# Mutations in an antibody Fv against an archaeal flavodoxin-like domain-containing protein

The target is a flavodoxin-like domain-containing protein from Archaea.

Target sequence: MRVAIVVTSEALDGAAKALAEGVGAVGERAERAEEPGDYELVFLGFETKPLKKDARLEALIERADWTGKKVALFCVHSGKAKREETERIVTRLTEKGARVINALNLEKSGGLLGIGGKLGEQEIFRARGFGERTVRNVKGVRIHAGTEKRDRIKGYAKK

Starting Fv, numbered sequentially along each chain: VH: QVQLVQSGAEVKKPGSSVKVSCKASGGTFRNFYISWVRQAPGQGLEWMGGIFPRYGDTNYAQKFQGRVTITADESTSTAYMELSSLRSEDTAVYYCARLNFASGSIHFWGQGTLVTVSS VL: DIVMTQSPDSLAVSLGERATINCKSSQSLDLVPGKISFLAWYQQKPGQPPKLLIYWASTRASGVPDRFSGSGSGTDFTLTISSLQAEDVAVYYCQQDKNFTITFGQGTKVEIK

This is the structural model for those sequences.
């Protein structure tokens, strides 16, 4: 499976590194990339800011080819930026042909009212787990997925 | 205009296999997420699996795992579904369908292929 | 596996009256609660393939008449035909694709009373 990590803010660099380690823990390799390219699964990391639009994120969403990509979001919120911005991004990526399969919201600590803070060890650990769980779920669904009429689930076969 | 045209009806004996073709037109085939759905007489819809030719990615319903093989040939813009070890309860109309990847909904259906399994 | 259960199994409605079909999933189908759910509705007439009516629980597909509407979120969804017409006699199916494995409801047959 080809996995990319694309970040539009340096605030996510520590989380991206830990996320890549989590992906590695389940036998896959995540590559840092500037664009979604030909990757099947893209972890897209960004920072939401109360008064500033992320121009790189907007250009990436609008100009890259998102057709048939699985996307997992990991974002950090500065100040009072909210779920609404994440939902807007999910909606727009969906309109561009992606399937958003997971999202992680990270919190900075320190600074004044959350402004200027850093991701702490707990949030870095959450990013690692996010990478691991997301890849495991994609692989598990492909191998053990079953469709039965009305509650008919039978023993699973390994591929 | 997207069109999905399937191969014709088949009559098969129990224990044999069937391979149904689905020729796609009206778009870029490698970007078509193709699913296969069957319907036994008087029964509901049953998803069998699908393929995304762009990544060679296949997914099968657990009920059919080990009996169904879904493939795609980009050079002819044709998807195939092969069902082995046929039984009488496999008698059904088999549809190919183009799935919208983002929503998981099926926007285009083939005309259906009747496969009859009888001794 | 996500089990999809429709109710009723059959429904007789007078011409011009409202028809309501319910669909319940065994797990939440939401990606964005209240906006994006992996739930679709289909109409199937005898001898024809199914036809998409609604996707994302409430978005009408192109060319589908305004009398068809979808609503709901989480595990509970509804298809409404606001004024039943003769051409709406069909079997209706709900369908989910939350986890890349598709399942359908058992179907609801709609007839004119």
């Amino acid at each position: 499976m080809r996995v990319a990590i694309v970040v539009t803010s340096e605030a996510l660099d520590g989380a991206a590194k830990a996320l890549a380690e989590g992906v590695g823990a389940v036998g896959e390799r995540a590559e840092r990339a500037e664009e979604p390219g030909d990757y099947e699964l893209v972890f897209l990391g960004f920072e939401t800011k109360p008064l500033k639009k992320d121009a790189r994120l907007e250009a990436l969403i609008e100009r890259a080819d998102w057709t048939g990509k699985k996307v997992a979001l990991f974002c950090v919120h500065s100040g009072k930026a909210k779920r609404e911005e994440t939902e807007r991004i999910v909606t727009r990526l969906t309109e561009k042909g992606a399937r958003v399969i997971n999202a992680l919201n990270l919190e900075k600590s320190g600074g004044l009212l959350g402004i200027g803070g850093k991701l702490g060890e707990q949030e870095i650990f959450r990013a690692r787990g996010f990478g691991e769980r997301t890849v495991r779920n994609v692989k598990g669904v492909r191998i053990h997925a079953g469709t039965e009429k009305r509650d008919r689930i039978k023993g699973y076969a390994k591929k | 205009q997207v069109q999905l045209v399937q191969s014709g009806a088949e009559v098969k004996k129990p224990g044999s296999s069937v391979k149904v073709s689905c020729k796609a037109s009206g778009g870029t085939f490698r970007n078509f997420y193709i699913s296969w759905v069957r319907q036994a007489p008087g029964q509901g819809l049953e998803w069998m699996g699908g393929i995304f030719p762009r990544y060679g990615d296949t997914n099968y319903a657990q009920k059919f795992q080990g009996r169904v093989t879904i493939t795609a040939d980009e050079s002819t813009s044709t998807a195939y579904m092969e069902l082995s070890s046929l039984r009488s309860e496999d008698t059904a109309v088999y549809y190919c369908a183009r799935l919208n990847f983002a929503s998981g909904s099926i926007h285009f259906w083939g005309q259906g292929t009747l496969v009859t399994v009888s001794s | 596996d996500i089990v999809m259960t429709q109710s009723p199994d059959s429904l007789a409605v007078s011409l011009g009256e409202r028809a309501t079909i319910n669909c319940k999933s065994s797990q939440s189908l939401d990606l964005v609660p209240g906006k994006i759910s992996f739930l679709a509705w289909y109409q199937q007439k005898p001898g024809q393939p199914p036809k998409l009516l609604i996707y994302w629980a409430s978005t009408r597909a192109s060319g589908v008449p305004d009398r068809f509407s979808g609503s709901g979120s989480g595990t509970d969804f509804t298809l409404t035909i606001s004024s039943l017409q003769a051409e709406d006699v069909a079997v209706y199916y709900c369908q989910q694709d939350k986890n890349f494995t598709i399942t359908f409801g058992q179907g609801t047959k709609v007839e004119i009373k």

All structures and outcomes here are computational predictions, and none has been tested experimentally.

## 1. Light D97→F

Light D97→F underperforms the starting design in silico by a wide margin. In CDR-L3, the aspartate forms a salt bridge and a backbone hydrogen bond with target R99. Phenylalanine cannot pair with the arginine's charge, which may explain why the variant has no reliably predicted binding mode. The starting Fv remains the working design.

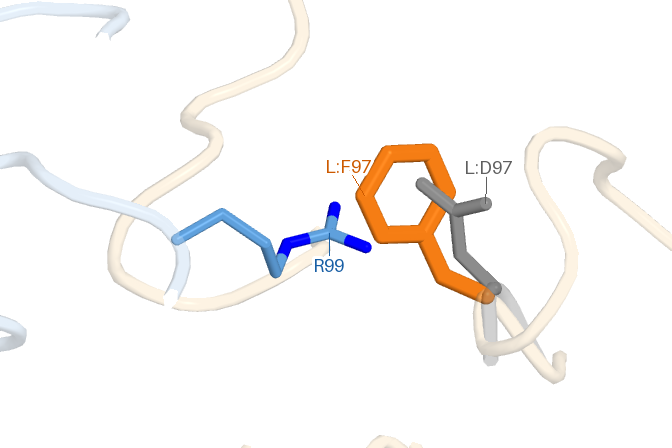
Light D97→F beside target R99, overlaid on the earlier pose, with the old side chain gray, the new one orange and the target residue blue. Dashes in these pictures mark polar contacts in a single prediction; the discussion ignores those that don't recur across predictions.

## 2. Heavy A102→F + light N99→G

With heavy A102→F + light N99→G, predicted binding is much weaker. Heavy A102 in CDR-H3 fits against target T94 and G97 and makes a backbone hydrogen bond to target R99, while light N99 in CDR-L3 only grazes target V141. The variant cannot be placed with confidence. The ring may crowd a tight site, or glycine may loosen its loop, but their effects cannot be separated. Both are dropped.

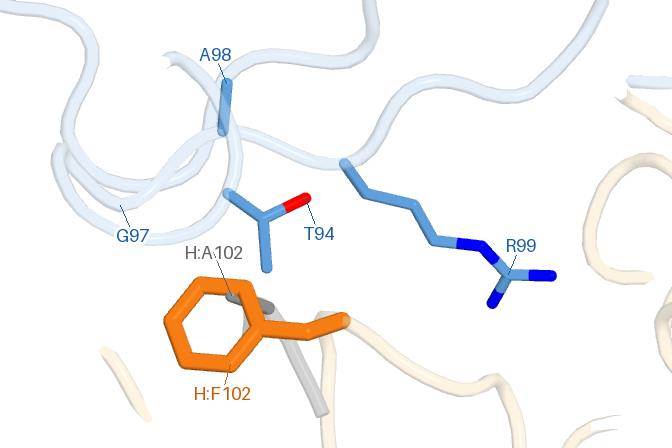
Heavy A102→F with target T94, G97, A98 and R99.

## 3. Light D97→S

Light D97→S also makes predicted binding much weaker and is discarded. Serine is small and polar, yet the complex is again uncertain. Because small and large neutral replacements both fare badly, loss of the salt bridge to target R99 is a likelier cause than crowding alone.

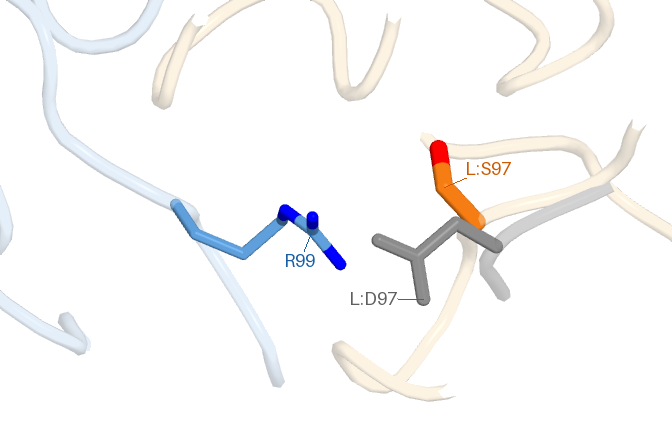
Light D97→S beside target R99, overlaid on the earlier pose.

## 4. Light I36→M + light D97→F

The pair light I36→M + light D97→F strongly underperforms in silico. Light I36 in CDR-L1 rests on target T94 in the working design, but no dependable pose shows what methionine does. Light D97→F was very damaging alone, so this step says little about position 36. Neither mutation is kept.

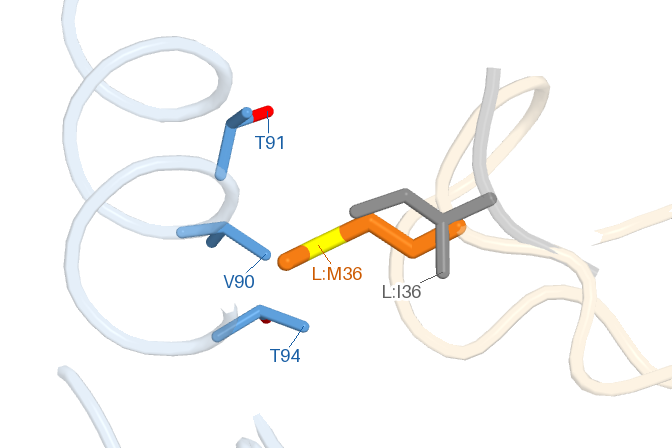
Light I36→M near target V90, T91 and T94, overlaid on the earlier pose.

## 5. Heavy D57→S

Heavy D57→S gives much stronger predicted binding. This CDR-H2 aspartate forms salt bridges with target K70 and R142, but also lies near the negatively charged target E40. Serine gives up the bridges and hydrogen bonds to E40, while heavy F101 gains packing against target K70. At this patch of mixed charge, relief from repulsion appears to outweigh the lost ion pairs. The mutation enters the working design.

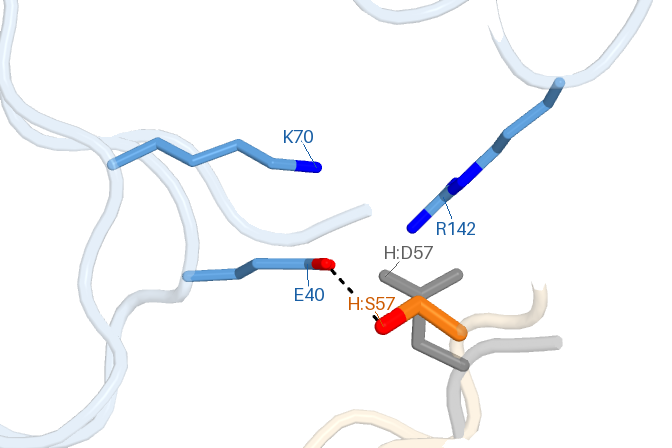
Heavy D57→S with target E40, K70 and R142.

## 6. Heavy F52→N

Heavy F52→N underperforms the working design in silico. The CDR-H2 phenylalanine lies against target G68, whereas asparagine hydrogen bonds to that residue's backbone. The pose shifts, and heavy R54 loses both a salt bridge to target D38 and its proximity to the like-charged target K69. Glycine leaves its backbone exposed, and a flat ring may suit that surface better than a small amide. Phenylalanine stays.

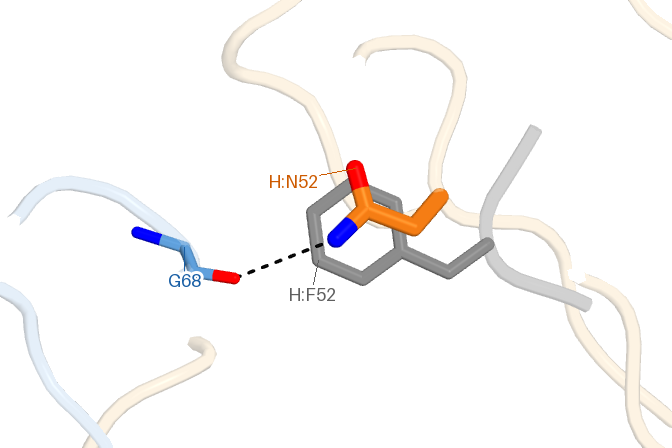
Heavy F52→N with target G68.

## 7. Light F38→L

After light F38→L, predicted binding is weaker. The CDR-L1 phenylalanine contacts target R99, but the variant docks differently, with leucine against target R63. An aromatic face can interact favorably with arginine's charged group in a way leucine cannot, so the ring may help set the orientation. The mutation is not retained.

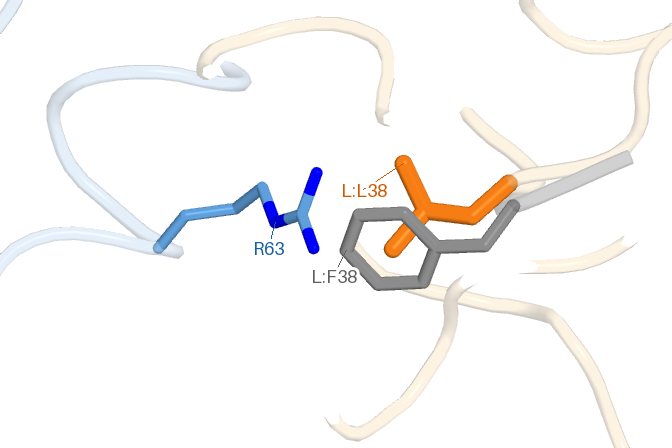
Light F38→L near target R63, with the earlier binder overlaid on the new pose.

## 8. Heavy R30→N + heavy R54→V

Together, heavy R30→N + heavy R54→V weaken predicted binding sharply. Heavy R30 in CDR-H1 has no consistent target contact. Heavy R54 in CDR-H2 forms salt bridges with target D38 and D65, although it also sits near the positive target K69. The variant has no reliable pose. Losing those bridges is a plausible cause, but neither mutation is tested alone, and both are set aside.

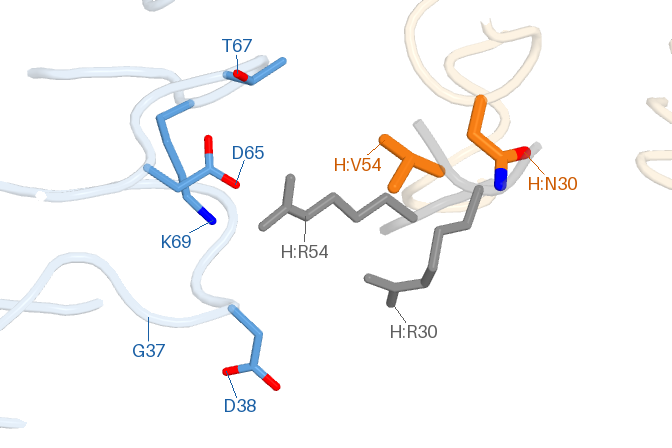
Heavy R30→N + heavy R54→V with target G37, D38, D65, T67 and K69.

## 9. Heavy Y55→R

Heavy Y55→R underperforms markedly in silico. The CDR-H2 tyrosine nestles against target Y39, E40 and G68 and hydrogen bonds to target K69 and the T67 backbone. Arginine instead bonds to the target G68 backbone and brings a like charge near K69.

As the pose shifts, heavy S57 loses its bond to target E40, and heavy R54 parts from target D38 and K69. New contacts from light L31 to target N102 and light K35 to target E87 do not compensate. Lost ring packing and charge repulsion probably both contribute, and tyrosine is retained.

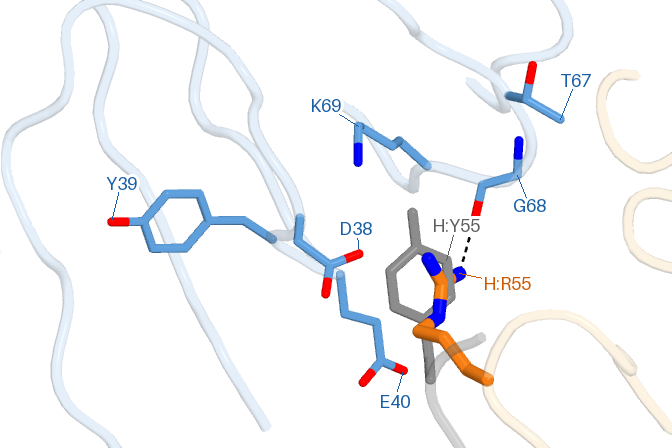
Heavy Y55→R with target D38, Y39, E40, T67, G68 and K69.

## 10. Heavy Y55→R + light D97→W

Combining heavy Y55→R + light D97→W yields far weaker predicted binding. The pair removes both the tyrosine beside target G68 and the acid paired with target R99, and no trustworthy complex emerges. This agrees with earlier steps at both positions, though tryptophan's own share is unknown. The working design is unchanged.

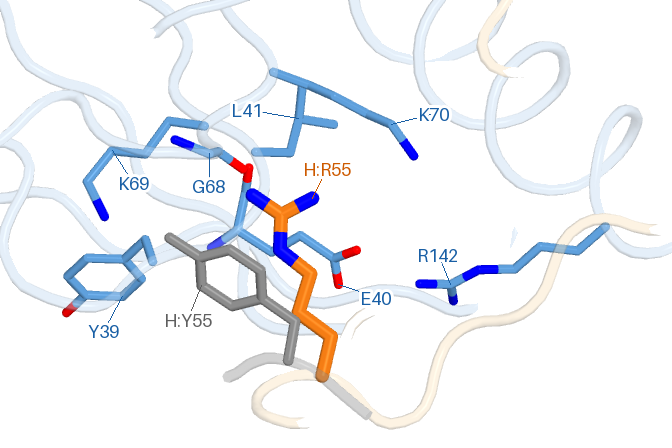
Heavy Y55→R overlaid on the earlier pose, with target Y39, E40, L41, G68, K69, K70 and R142.

## 11. Light F100→W

With light F100→W, the design greatly underperforms in silico. The CDR-L3 phenylalanine sits against target K70, R99 and I101, while the variant's placement is uncertain. Tryptophan preserves aromatic character, so its larger ring system or added polar group may fit this site poorly. Phenylalanine is kept.

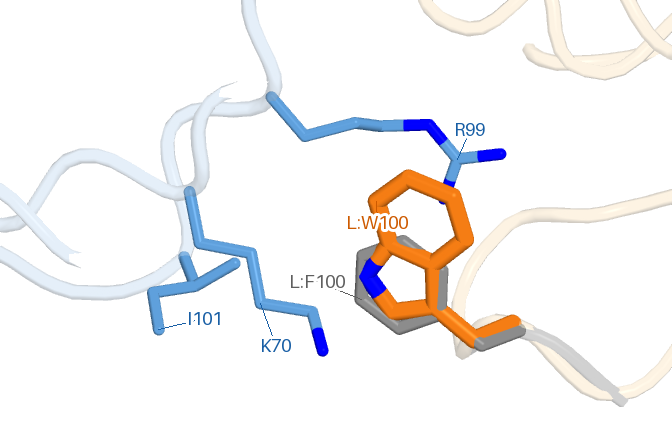
Light F100→W overlaid on the earlier pose, with target K70, R99 and I101.

## 12. Light V32→F

Light V32→F outperforms the working design in silico. The CDR-L1 valine touches target E87 and V90 on a helix. Phenylalanine keeps those contacts and reaches target A103 on a strand. Light L31 also gains target I101 and N102, and light K35 meets target E87.

This broader packing seems to outweigh losses elsewhere: heavy R54 gives up its salt bridge to target D38, and heavy A102 loses its contact with target G97 and its backbone bond to target R99. The mutation is carried forward.

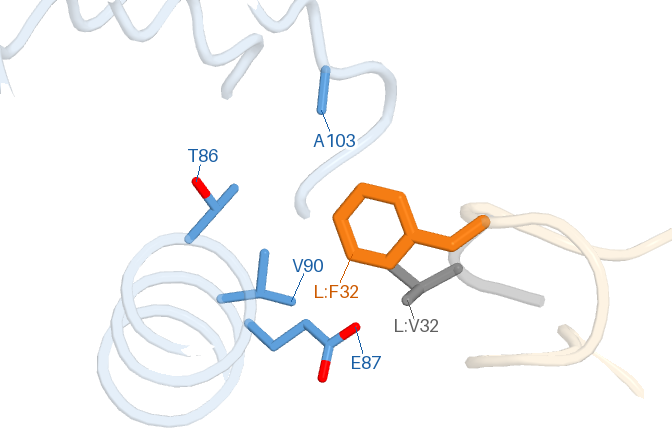
Light V32→F with target T86, E87, V90 and A103, the earlier binder overlaid on the new pose.

## 13. Heavy S103→T

Heavy S103→T leaves predicted binding about the same. The CDR-H3 serine only brushes target R99, and threonine, with its extra methyl group, is similarly marginal against target T94 and R99. Heavy A102 regains its contact with target G97 and its backbone bond to R99. These gains may be offset as light L31 loses target N102 and light K35 loses a salt bridge to target E87. The mutation is not adopted at this step.

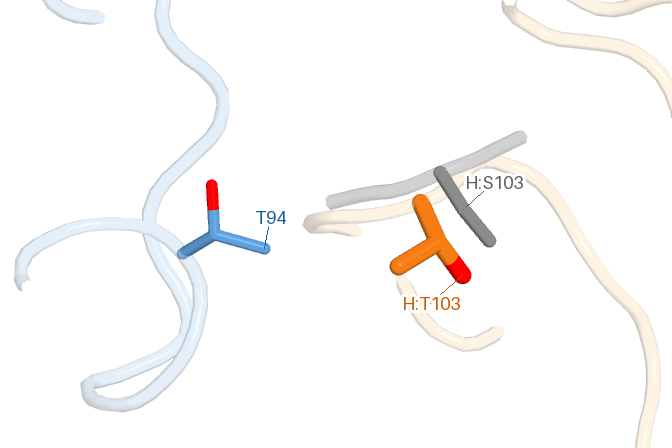
Heavy S103→T with target T94.

## 14. Heavy S103→T + light W56→Q

For heavy S103→T + light W56→Q, predicted binding is stronger, and both join the working design. Light W56 in CDR-L2 leans on target T94, which glutamine scarcely reaches. Heavy T103 remains peripheral, and heavy A102 recovers the same contacts as in step 13. Since threonine alone made little difference, the gain points to light W56→Q, at least alongside heavy T103. The contacts do not explain why.

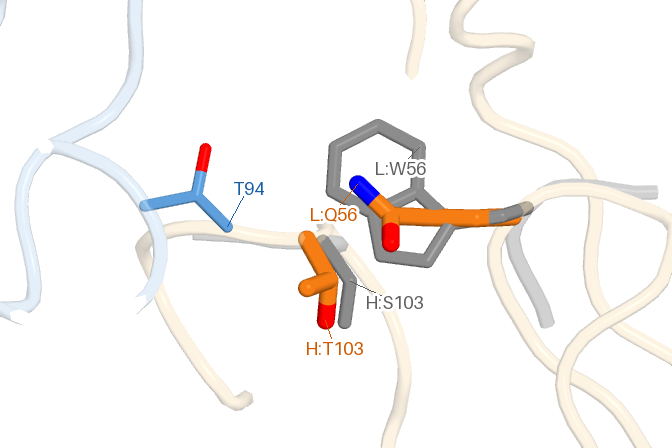
Heavy S103→T + light W56→Q with target T94.

## 15. Light L31→R

Light L31→R weakens predicted binding. The CDR-L1 leucine covers a hydrophobic patch of target V90, V100 and I101, whereas arginine only skims target R99 and V100. In the shifted pose, light F32 loses target E87, light I36 loses target V90, and heavy A102 loses its backbone bond to target R99, although heavy R54 again pairs with target D38. A charged side chain seems ill suited to this nonpolar patch, and leucine stays.

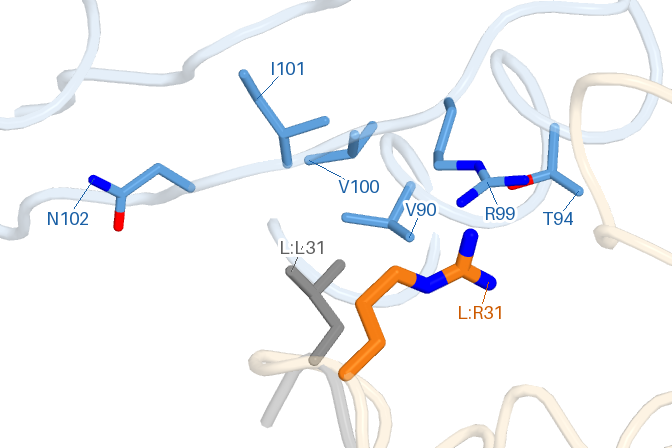
Light L31→R with target V90, T94, R99, V100, I101 and N102.

## 16. Light I36→Q

Light I36→Q performs on a par with the working design in silico. Both side chains lie against target V90, suggesting that glutamine's methylene groups can stand in for isoleucine. The backbone bond from heavy A102 to target R99 and the packing of light K35 against target E87 disappear without evident cost. Isoleucine remains.

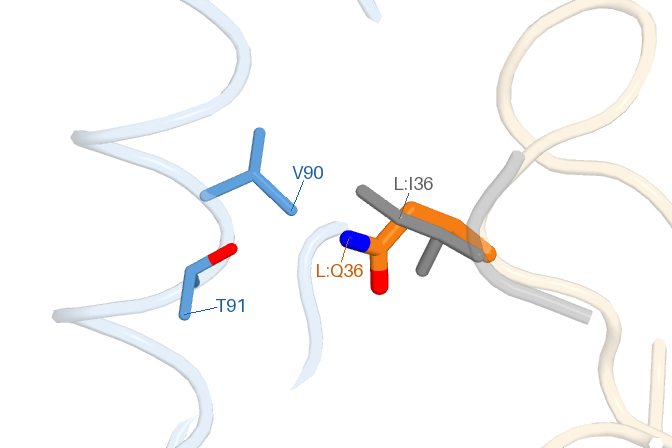
Light I36→Q with target V90 and T91.

## 17. Heavy R54→L + light F38→E

Heavy R54→L + light F38→E produces much weaker predicted binding. The mutations remove the salt bridge to target D65 and the ring against target R99, and the Fv has no well-defined placement. Glutamate could in principle pair with R99, but that possibility does not rescue the variant. The loss cannot be assigned to either mutation, and neither is kept.

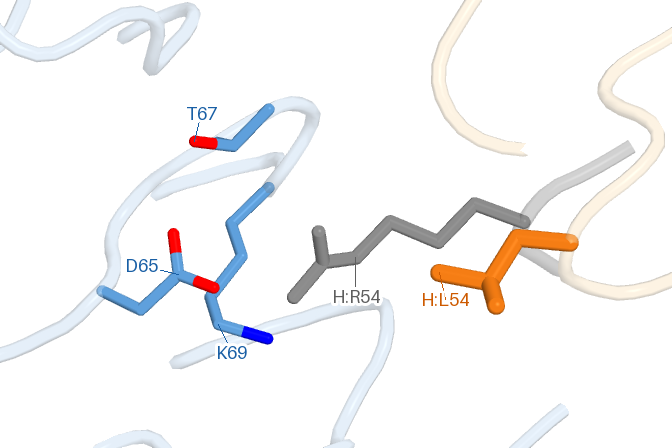
Heavy R54→L overlaid on the earlier pose, with target D65, T67 and K69.

## Final design

The best design is that of step 14, carrying heavy D57→S + heavy S103→T + light V32→F + light W56→Q. It far outperforms the starting Fv in silico, and its interface is predicted with confidence.

Final sequence: VH: QVQLVQSGAEVKKPGSSVKVSCKASGGTFRNFYISWVRQAPGQGLEWMGGIFPRYGSTNYAQKFQGRVTITADESTSTAYMELSSLRSEDTAVYYCARLNFATGSIHFWGQGTLVTVSS VL: DIVMTQSPDSLAVSLGERATINCKSSQSLDLFPGKISFLAWYQQKPGQPPKLLIYQASTRASGVPDRFSGSGSGTDFTLTISSLQAEDVAVYYCQQDKNFTITFGQGTKVEIK

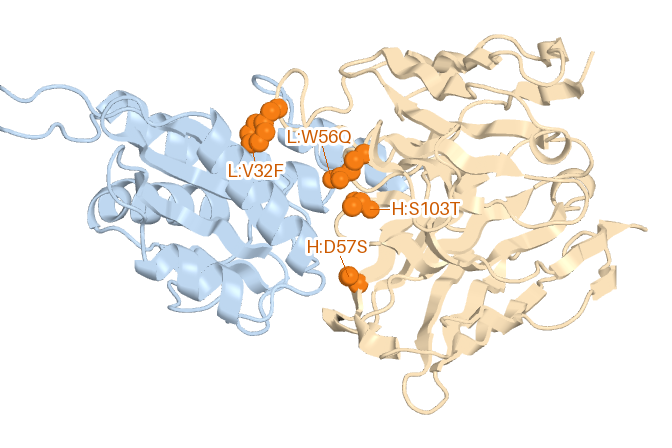
The final complex, with the target pale blue, the binder pale orange and side chains that differ from the start as orange spheres.

## What the predictions favor

The modelled interface centers on target R99. The predictions favor an acid at light 97 to pair with it and phenylalanines at light 38 and 100 to flank it, while heavy F101 and A102 supply backbone hydrogen bonds.

Along the target loop from D65 to K69, they favor aromatic residues at heavy 52 and 55, and probably arginine at heavy 54, which is changed only in pairs. Beside target E40, a small neutral hydrogen-bonding residue at heavy 57 is much preferred to aspartate. Around target V90, V100, I101 and A103, hydrophobic packing is favored, with leucine at light 31 and phenylalanine at light 32. The periphery is more permissive: light 36 accepts glutamine, heavy 103 accepts serine or threonine, and with that threonine, light 56 does better as glutamine than as tryptophan.

The changes to avoid are removing the charge at light 97, introducing arginine at heavy 55 or light 31, giving up the rings at heavy 52 or light 38, and enlarging light 100 to tryptophan. Bulk at heavy 102 is also suspect, though it is never tested alone.